# Fitting a nanobody to a hydrophobic patch bordered by charge

A surface that mixes greasy and charged side chains asks two things of a binder: to cover the nonpolar groups closely, and to leave the neighboring charges with water or a polar partner. The site studied here, on a bacterial dinitrogenase iron-molybdenum cofactor biosynthesis domain-containing protein, posed that problem. Isoleucine, leucine and phenylalanine lay along a strand and a helix, among glutamates, a lysine and an arginine.

Target sequence: MLLSNPPEIQALRFGRIVIDNVVYNRDVIIFPDRVLSNWRRRDGHNLALEDLVEVLEGNPETIILGQGVFGRMKVSGDVREWITERGIELIVFRTEGARKAYNELREQRRVIAALHLSC

Starting nanobody: QVQLVESGGGLVQPGGSLRLSCAASRSISGLMAAGWYRQAPGKERESVASHWSGGTPYYADSVKGRFTISRDNAKNTVYLQMNSLKPEDTAVYYCTTMYDESDPPSWGQGTQVTVSS

This is the structural model for those sequences.
């Protein structure tokens, strides 16, 4: 059955996420109309604005960042300020919490979620 | 299990203000999220305002600039300040909180807001 939009996270565990019946084993960005697989950052432990170009080009009302199971992907104050100064809601959690926020918000507003699935 | 009790609703004239309170039975300093939803007769429930931990508040376009979500951790209370009220704001307002990614959101029973001359 084709869902109207946006994608739904159905399951999540270390290094694995199921979205609309498709299994992903690498980090993802979830857009209102698609999933980008194999999302990589220049520094895997320190998220930079350059890592979010595709996210920002998607014109989100809300950005959700999943930091990994143990929160190893850090989001600096500078990145947070840059996003929020532009009127974009920013939500940052370890990835299980990010999943929760994503599934709660996906039908309420234009959400883009960038999720680190492992450490 | 948290219990939420909303108060502060009532009848107000257009252009008026109300402050809704949501008293929680448990400390709110560790919340993942707090929010306010509303439901008018014959309409679906809609998000009005929310505040997720570590983020900035969100407001629906229909209330931006008029409503402010806030909280007082010492009183275990979440607030919604509603200014410049319009008849379209008439609804039952519900407080919601979320403490843990594994639990469903908790909801209050609601408080009625009526904006009418």
């Amino acid at each position: 059955m084709l869902l109207s939009n946006p994608p739904e996270i159905q399951a999540l565990r270390f290094g694995r996420i199921v979205i609309d019946n498709v299994v992903y084993n690498r980090d993802v960005i979830i857009f209102p109309d698609r999933v980008l697989s194999n999302w990589r950052r220049r520094d895997g432990h320190n998220l930079a604005l350059e890592d979010l170009v595709e996210v920002l080009e998607g014109n989100p009302e809300t950005i959700i960042l999943g930091q990994g199971v143990f929160g190893r992907m850090k989001v600096s104050g500078d990145v947070r300020e840059w996003i929020t100064e532009r009127g974009i809601e920013l939500i940052v959690f370890r990835t299980e919490g990010a999943r929760k926020a994503y599934n709660e918000l996906r039908e309420q507003r234009r959400v883009i979620a960038a999720l680190h699935l492992s450490c | 299990q948290v219990q939420l009790v909303e108060s502060g609703g009532g009848l107000v004239q257009p252009g008026g203000s109300l402050r809704l309170s949501c008293a929680a039975s448990r400390s709110i300093s560790g919340l993942m999220a707090a929010g306010w939803y509303r439901q008018a007769p014959g309409k679906e429930r809609e998000s009005v305002a929310s505040h997720w931990s570590g983020g900035t508040p969100y407001y629906a376009d229909s209330v931006k600039g008029r409503f402010t979500i806030s909280r007082d951790n010492a009183k275990n209370t979440v607030y919604l300040q509603m200014n410049s009220l319009k008849p379209e704001d008439t609804a039952v307002y519900y407080c919601t909180t979320m403490y843990d990614e594994s639990d469903p959101p908790s909801w209050g029973q609601g408080t009625q807001v009526t904006v009418s001359s």

All structures and binding outcomes were computational estimates, and none was measured. Residues are numbered sequentially along each chain, without an antibody numbering scheme.

In the starting model, the binder's Trp52 lay across target Ile91, Phe93, Ala101, Glu104 and Leu105, and binder Met32 also met Phe93. Framework Tyr37 and CDR2 Ser50 hydrogen-bonded to target Gln108 and Arg109 respectively, while CDR3 rested along the helix. Each trial was compared with the parent sequence, the best design up to that point.

## 1. Tyrosine 58 to arginine

Changing tyrosine 58 to arginine in CDR2 was strongly disfavored by the calculation. The tyrosine had packed against target Glu89 and Arg109, whereas the variant found no reliable binding pose. Arginine might pair with the glutamate, but it probably suffered from losing the ring and bringing positive charge near Arg109.

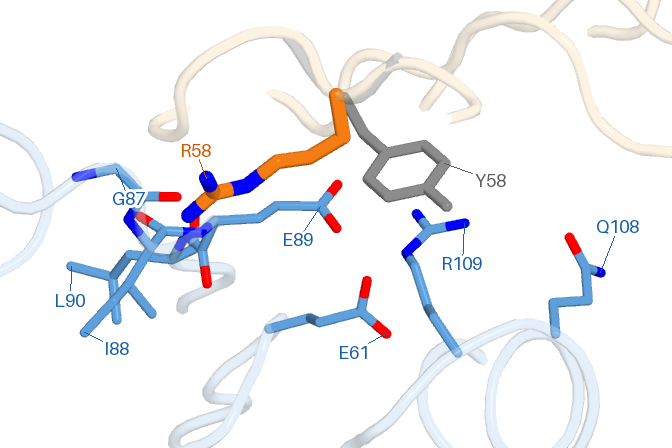
Tyrosine 58 to arginine, overlaid on the parent's pose near target Glu89 and Arg109, with the old side chain gray, the new one orange and target residues blue. These views use one predicted model apiece and draw its polar contacts as dashes; only those that persist from model to model count as bonds in the text.

## 2. Tyrosine 58 to lysine

Mutating tyrosine 58 to lysine gave a much poorer predicted binder. Again, no dependable pose emerged. A flexible, positively charged chain seemed a poor substitute for a flat ring against target Glu89 and Arg109.

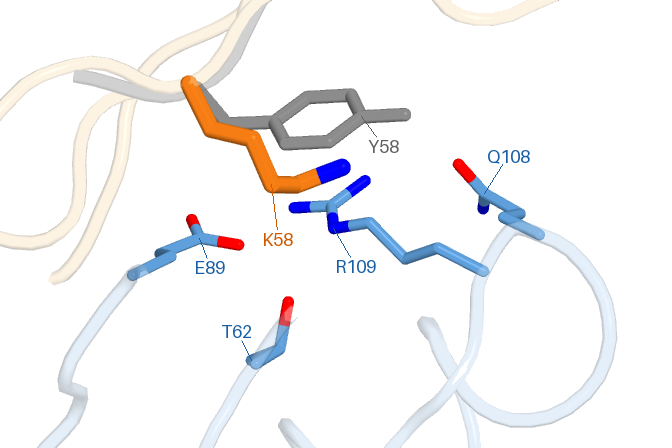
Tyrosine 58 to lysine, overlaid on the parent's pose near target Glu89 and Arg109.

## 3. Serine 53 to glutamine and aspartate 103 to asparagine

Together, serine 53 to glutamine and aspartate 103 to asparagine were predicted to strengthen binding, and both entered the parent sequence. In CDR2, Gln53 packed against target Phe93 as serine had. In CDR3, Asn103 kept the backbone hydrogen bond to target Lys100. A longer side chain may have covered Phe93 better, or removing a negative charge may have suited the glutamate-bearing helix, but neither mutation was tested alone.

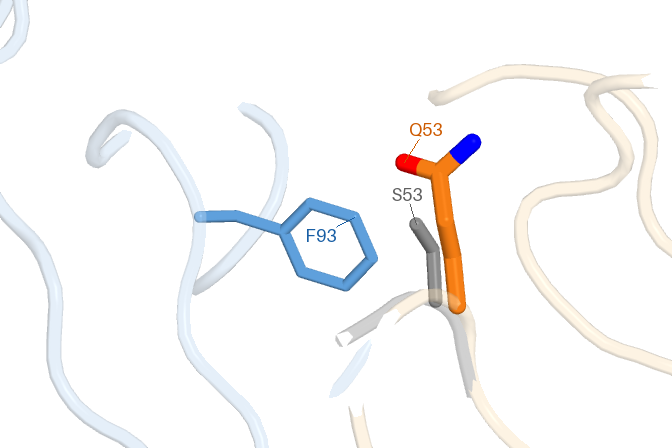
Serine 53 to glutamine beside target Phe93.

## 4. Tyrosine 58 to arginine

On the updated parent, tyrosine 58 to arginine was expected to reduce affinity sharply. Packing against target Glu89 and Arg109 gave way to an uncertain pose, so the two inherited mutations had not rescued this one.

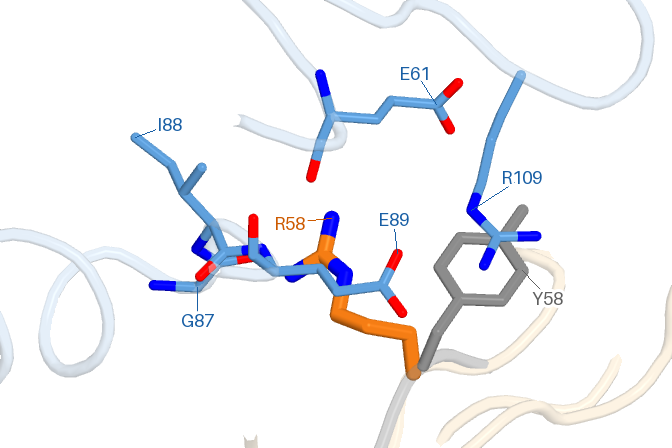
Tyrosine 58 to arginine, overlaid on the parent's pose near target Glu61, Glu89 and Arg109.

## 5. Proline 105 to histidine

With proline 105 to histidine in CDR3, the modelled interaction became far weaker. Proline had only grazed target Glu104, and the variant could not be placed with confidence. So light a contact did not explain the loss, which may have involved the shape of the loop.

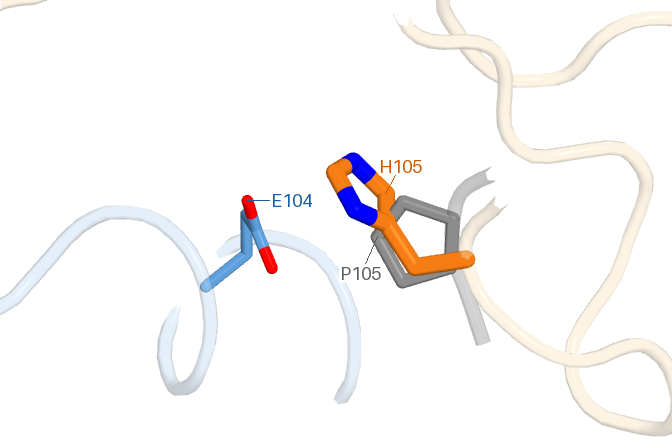
Proline 105 to histidine beside target Glu104.

## 6. Tryptophan 52 to phenylalanine

Tryptophan 52 to phenylalanine in CDR2 was predicted to weaken binding greatly. Tryptophan had bridged target Ile91 and Phe93 on the strand and Ala101, Glu104 and Leu105 on the helix. The variant had no convincing pose, suggesting that a single ring was too small to span this patch.

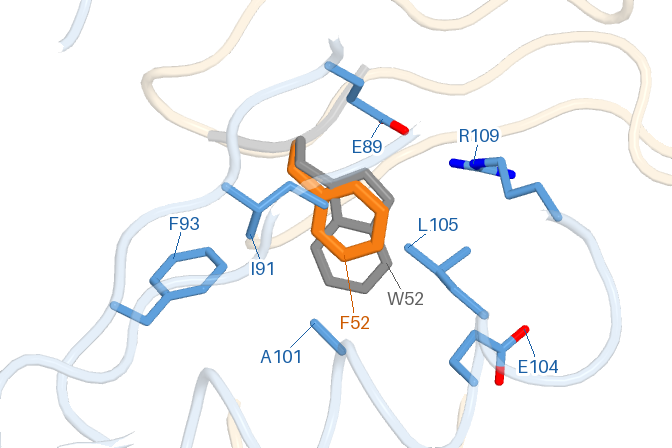
Tryptophan 52 to phenylalanine among target Ile91, Phe93, Ala101, Glu104 and Leu105.

## 7. Glutamate 101 to aspartate and proline 105 to isoleucine

Pairing glutamate 101 to aspartate with proline 105 to isoleucine left predicted binding about the same, and the parent was kept. The shorter Asp101 lost target Glu96 and only brushed Lys100, while Ile105 packed more fully against target Glu104. Binder Asp100 gained a backbone hydrogen bond to target Lys100, but binder Asn103 lost its own, and Met98 stopped packing there. These CDR3 gains and losses may have cancelled.

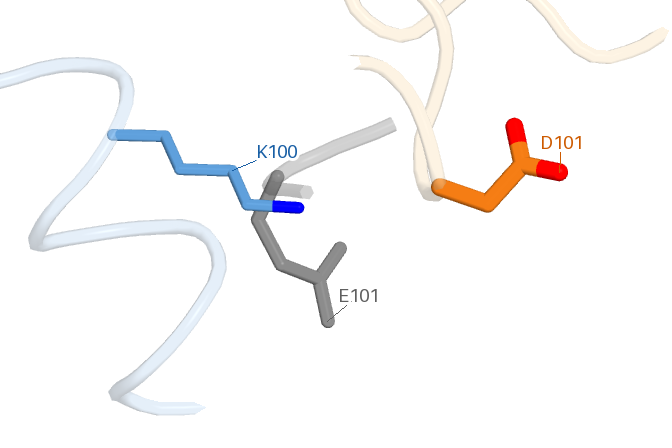
Glutamate 101 to aspartate near target Lys100, with the parent overlaid on the new pose.

## 8. Threonine 56 to leucine

The calculation heavily disfavored threonine 56 to leucine in CDR2. Threonine had rested against target Thr84, but leucine yielded no trustworthy pose. A larger side chain without a hydroxyl may have fitted this edge poorly.

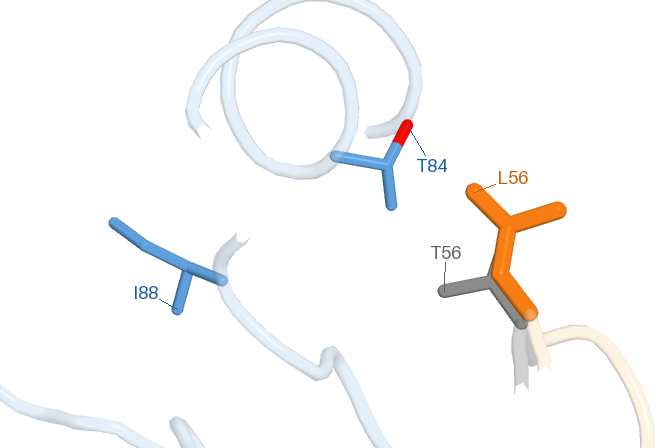
Threonine 56 to leucine near target Thr84 and Ile88.

## 9. Glycine 55 to serine

Glycine 55 to serine in CDR2 was expected to enhance affinity and was carried forward. Glycine had just reached target Leu90, whereas serine lightly touched Glu89, Leu90 and Ile91. A small polar side chain plausibly filled space along the strand without crowding it.

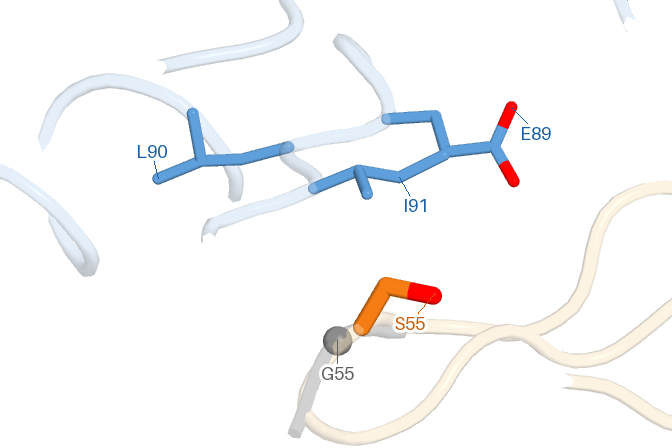
Glycine 55 to serine beside target Glu89, Leu90 and Ile91.

## 10. Methionine 32 to alanine

The modelled interaction weakened greatly with methionine 32 to alanine in CDR1. Methionine had packed against target Phe93, Gly97 and Lys100, while alanine retained only a glancing contact with Phe93. Binder Trp52 also lost target Glu104, and binder Gln53 lost Phe93. In the framework, Tyr37 switched its hydrogen bond from target Gln108 to Glu104, and Ser47 picked up Gln108. These polar contacts apparently could not replace the lost packing.

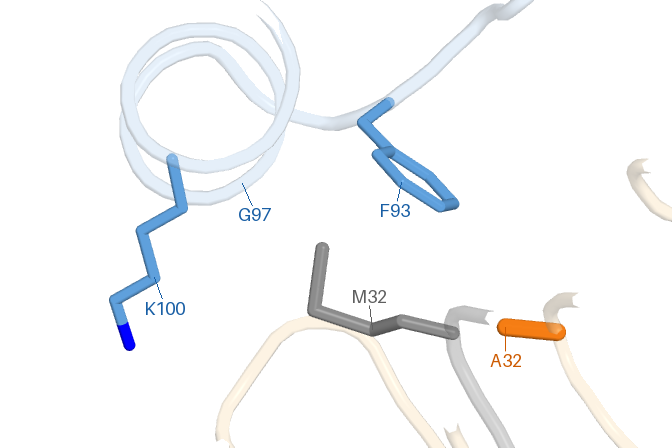
Methionine 32 to alanine near target Phe93, Gly97 and Lys100.

## 11. Threonine 56 to lysine and tyrosine 58 to leucine

Combining threonine 56 to lysine with tyrosine 58 to leucine produced a far poorer predicted binder. Lys56 skimmed target Glu89, as threonine did in this parent, and Leu58 kept target Glu89 and Arg109 while adding Leu105.

Elsewhere, binder Ser50 lost its hydrogen bond to target Arg109, and binder Lys64 came close to that like charge. Binder Met98 lost target Glu104, Tyr37 traded Gln108 for Glu104, and Ser47 bonded to Gln108. This rearrangement may have outweighed the added packing, though neither mutation could be singled out.

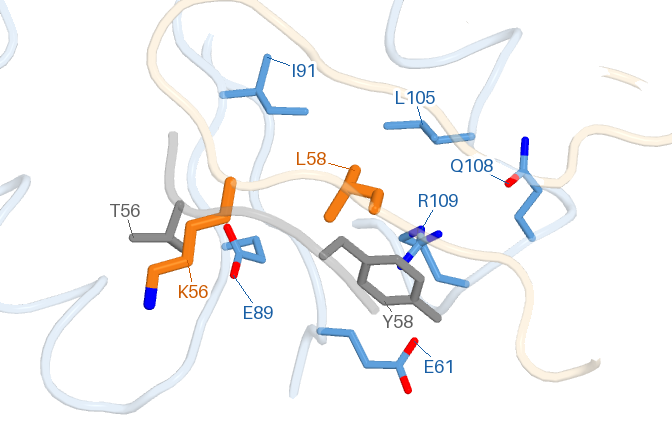
Tyrosine 58 to leucine and threonine 56 to lysine near target Glu89, Leu105 and Arg109.

## 12. Glutamine 53 to tryptophan and glycine 54 to valine

Introduced together, glutamine 53 to tryptophan and glycine 54 to valine were predicted to weaken binding severely. Gln53 had packed against target Phe93, Gly54 had no consistent partner, and the variant did not settle into a credible pose. Either mutation could have crowded or distorted CDR2.

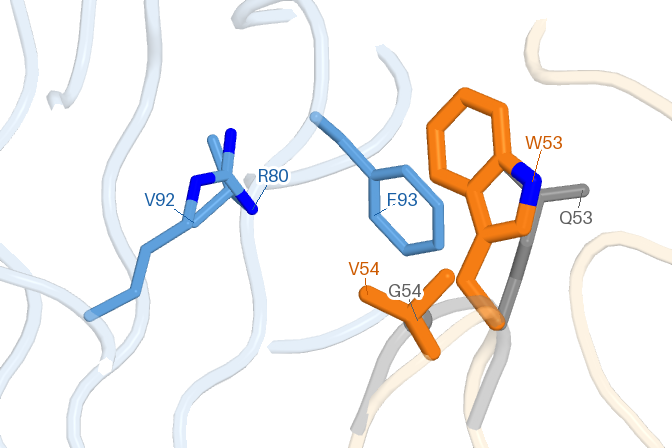
Glutamine 53 to tryptophan and glycine 54 to valine near target Arg80, Val92 and Phe93.

## 13. Glutamate 101 to leucine

Glutamate 101 to leucine was expected to reduce affinity. Leucine still packed against target Glu96 and Lys100 and added a backbone hydrogen bond to the lysine, as did binder Asp100. Binder Thr56 also regained target Thr84. These contacts did not account for the decline, but losing a negative charge near Lys100 might have.

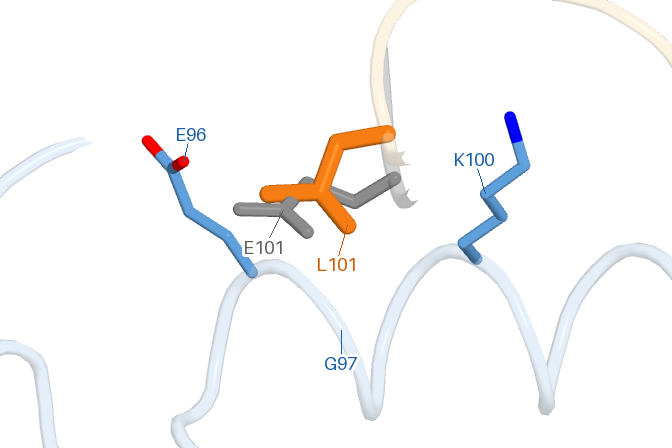
Glutamate 101 to leucine near target Glu96, Gly97 and Lys100.

## 14. Glycine 54 to proline

Glycine 54 to proline was strongly disfavored by the calculation. Glycine had no stable target contact to lose, yet the variant's placement became uncertain. CDR2 may have needed a backbone conformation that glycine adopts easily and proline cannot.

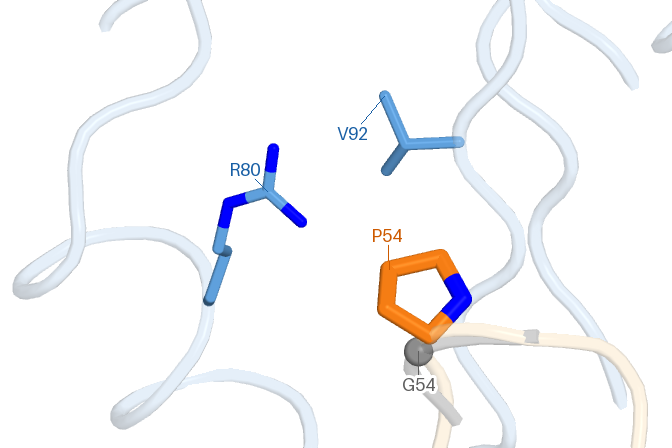
Glycine 54 to proline near target Arg80 and Val92.

## 15. Serine 55 to phenylalanine and glutamate 101 to leucine

With serine 55 to phenylalanine and glutamate 101 to leucine, the modelled interaction became much weaker. No reliable pose remained to preserve Ser55's light contacts with target Glu89, Leu90 and Ile91, or binder Glu101's packing on the helix. The leucine alone had cost less, suggesting that phenylalanine added to the penalty, perhaps by crowding the strand.

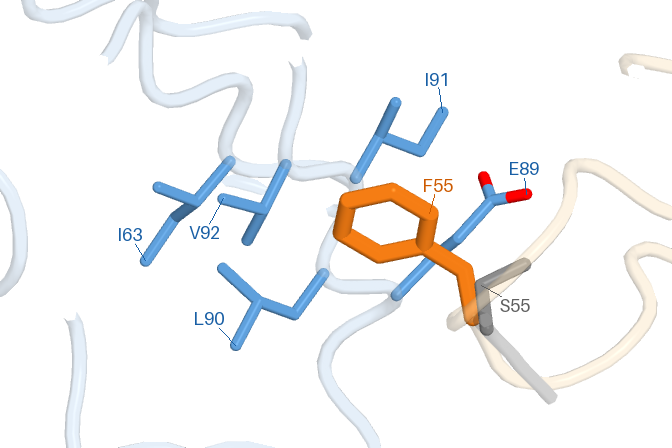
Serine 55 to phenylalanine, overlaid on the parent's pose near target Glu89, Leu90 and Ile91.

## 16. Tyrosine 58 to tryptophan

Tyrosine 58 to tryptophan gave a better predicted binder, which became the parent sequence. Tryptophan kept the packing against target Glu89 and Arg109 and added a hydrogen bond to target Glu61. Binder Ser47 gained a hydrogen bond to target Gln108, while binder Glu101 stopped packing on Lys100. The indole likely suited this spot by offering a broad, uncharged face and a hydrogen-bond donor.

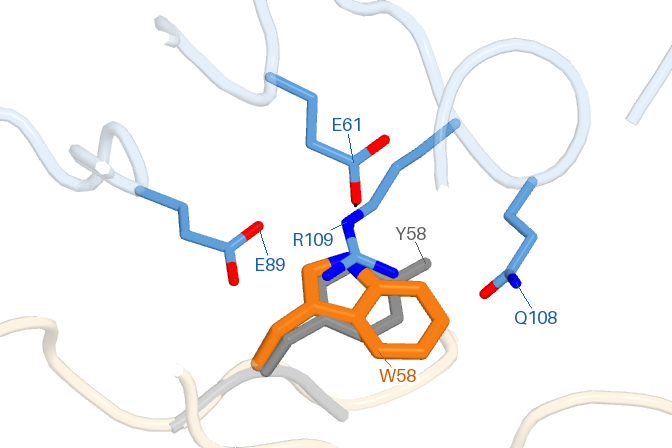
Tyrosine 58 to tryptophan among target Glu61, Glu89 and Arg109.

## 17. Proline 105 to histidine

On this parent, proline 105 to histidine was predicted to weaken binding substantially. Histidine packed against and hydrogen-bonded to target Glu104, which proline had scarcely reached, and binder Glu101 gained a backbone hydrogen bond to target Lys100. The contacts left the loss unexplained. Since isoleucine had been tolerated in a double mutant, this position may prefer a nonpolar side chain.

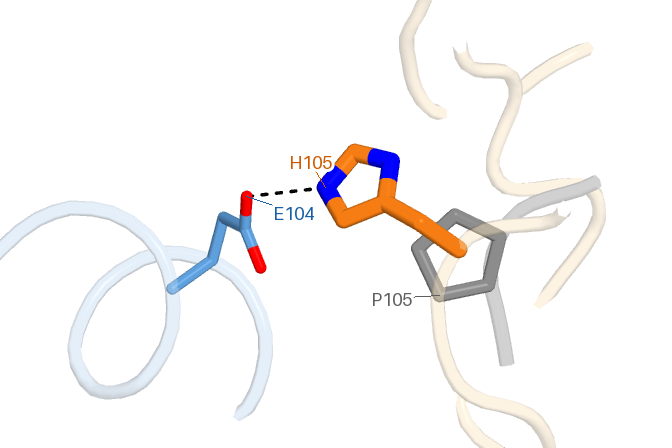
Proline 105 to histidine next to target Glu104.

## What the predictions favor

The best design came from trial 16 and was a far better predicted binder than the start, with a confidently modelled interface. It carried serine 53 to glutamine, glycine 55 to serine, tyrosine 58 to tryptophan and aspartate 103 to asparagine.

Final nanobody: QVQLVESGGGLVQPGGSLRLSCAASRSISGLMAAGWYRQAPGKERESVASHWQGSTPWYADSVKGRFTISRDNAKNTVYLQMNSLKPEDTAVYYCTTMYDESNPPSWGQGTQVTVSS

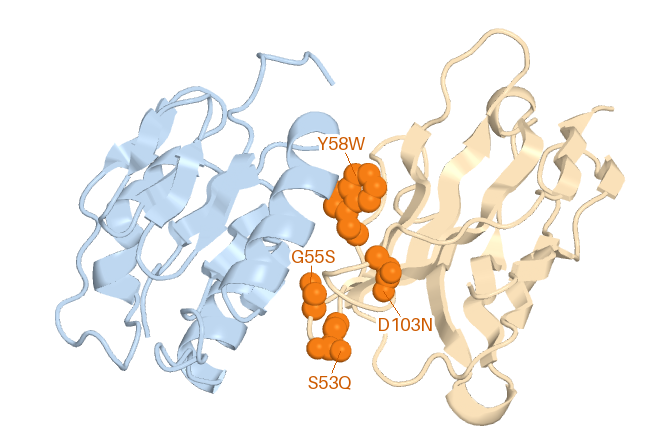
The whole final complex, with the target pale blue, the binder pale orange and side chains that differ from the start as orange spheres.

At the center, the predictions favored large hydrophobic side chains: binder Trp52 across target Ile91, Phe93 and the helix, and Met32 against Phe93, Gly97 and Lys100. At the charged border, they favored an aromatic residue at binder position 58, especially tryptophan, which reached target Glu61.

Polar residues completed the final model. Binder Ser55 hydrogen-bonded to the backbone of target Leu90, Glu101 to the backbone of Gly97, Tyr37 and Ser47 to Gln108, and Ser50 to Arg109. Binder Gln53 and Asn103, favored as a pair, met target Phe93 and Lys100 respectively.

The calculations argued against shrinking binder residues 32 or 52, placing positive charge at 58, using leucine at 101 or histidine at 105, and adding bulky or rigid hydrophobic side chains at 54 to 56. They favored a well-covered hydrophobic patch, with a compact CDR2 turn and polar partners around the rim.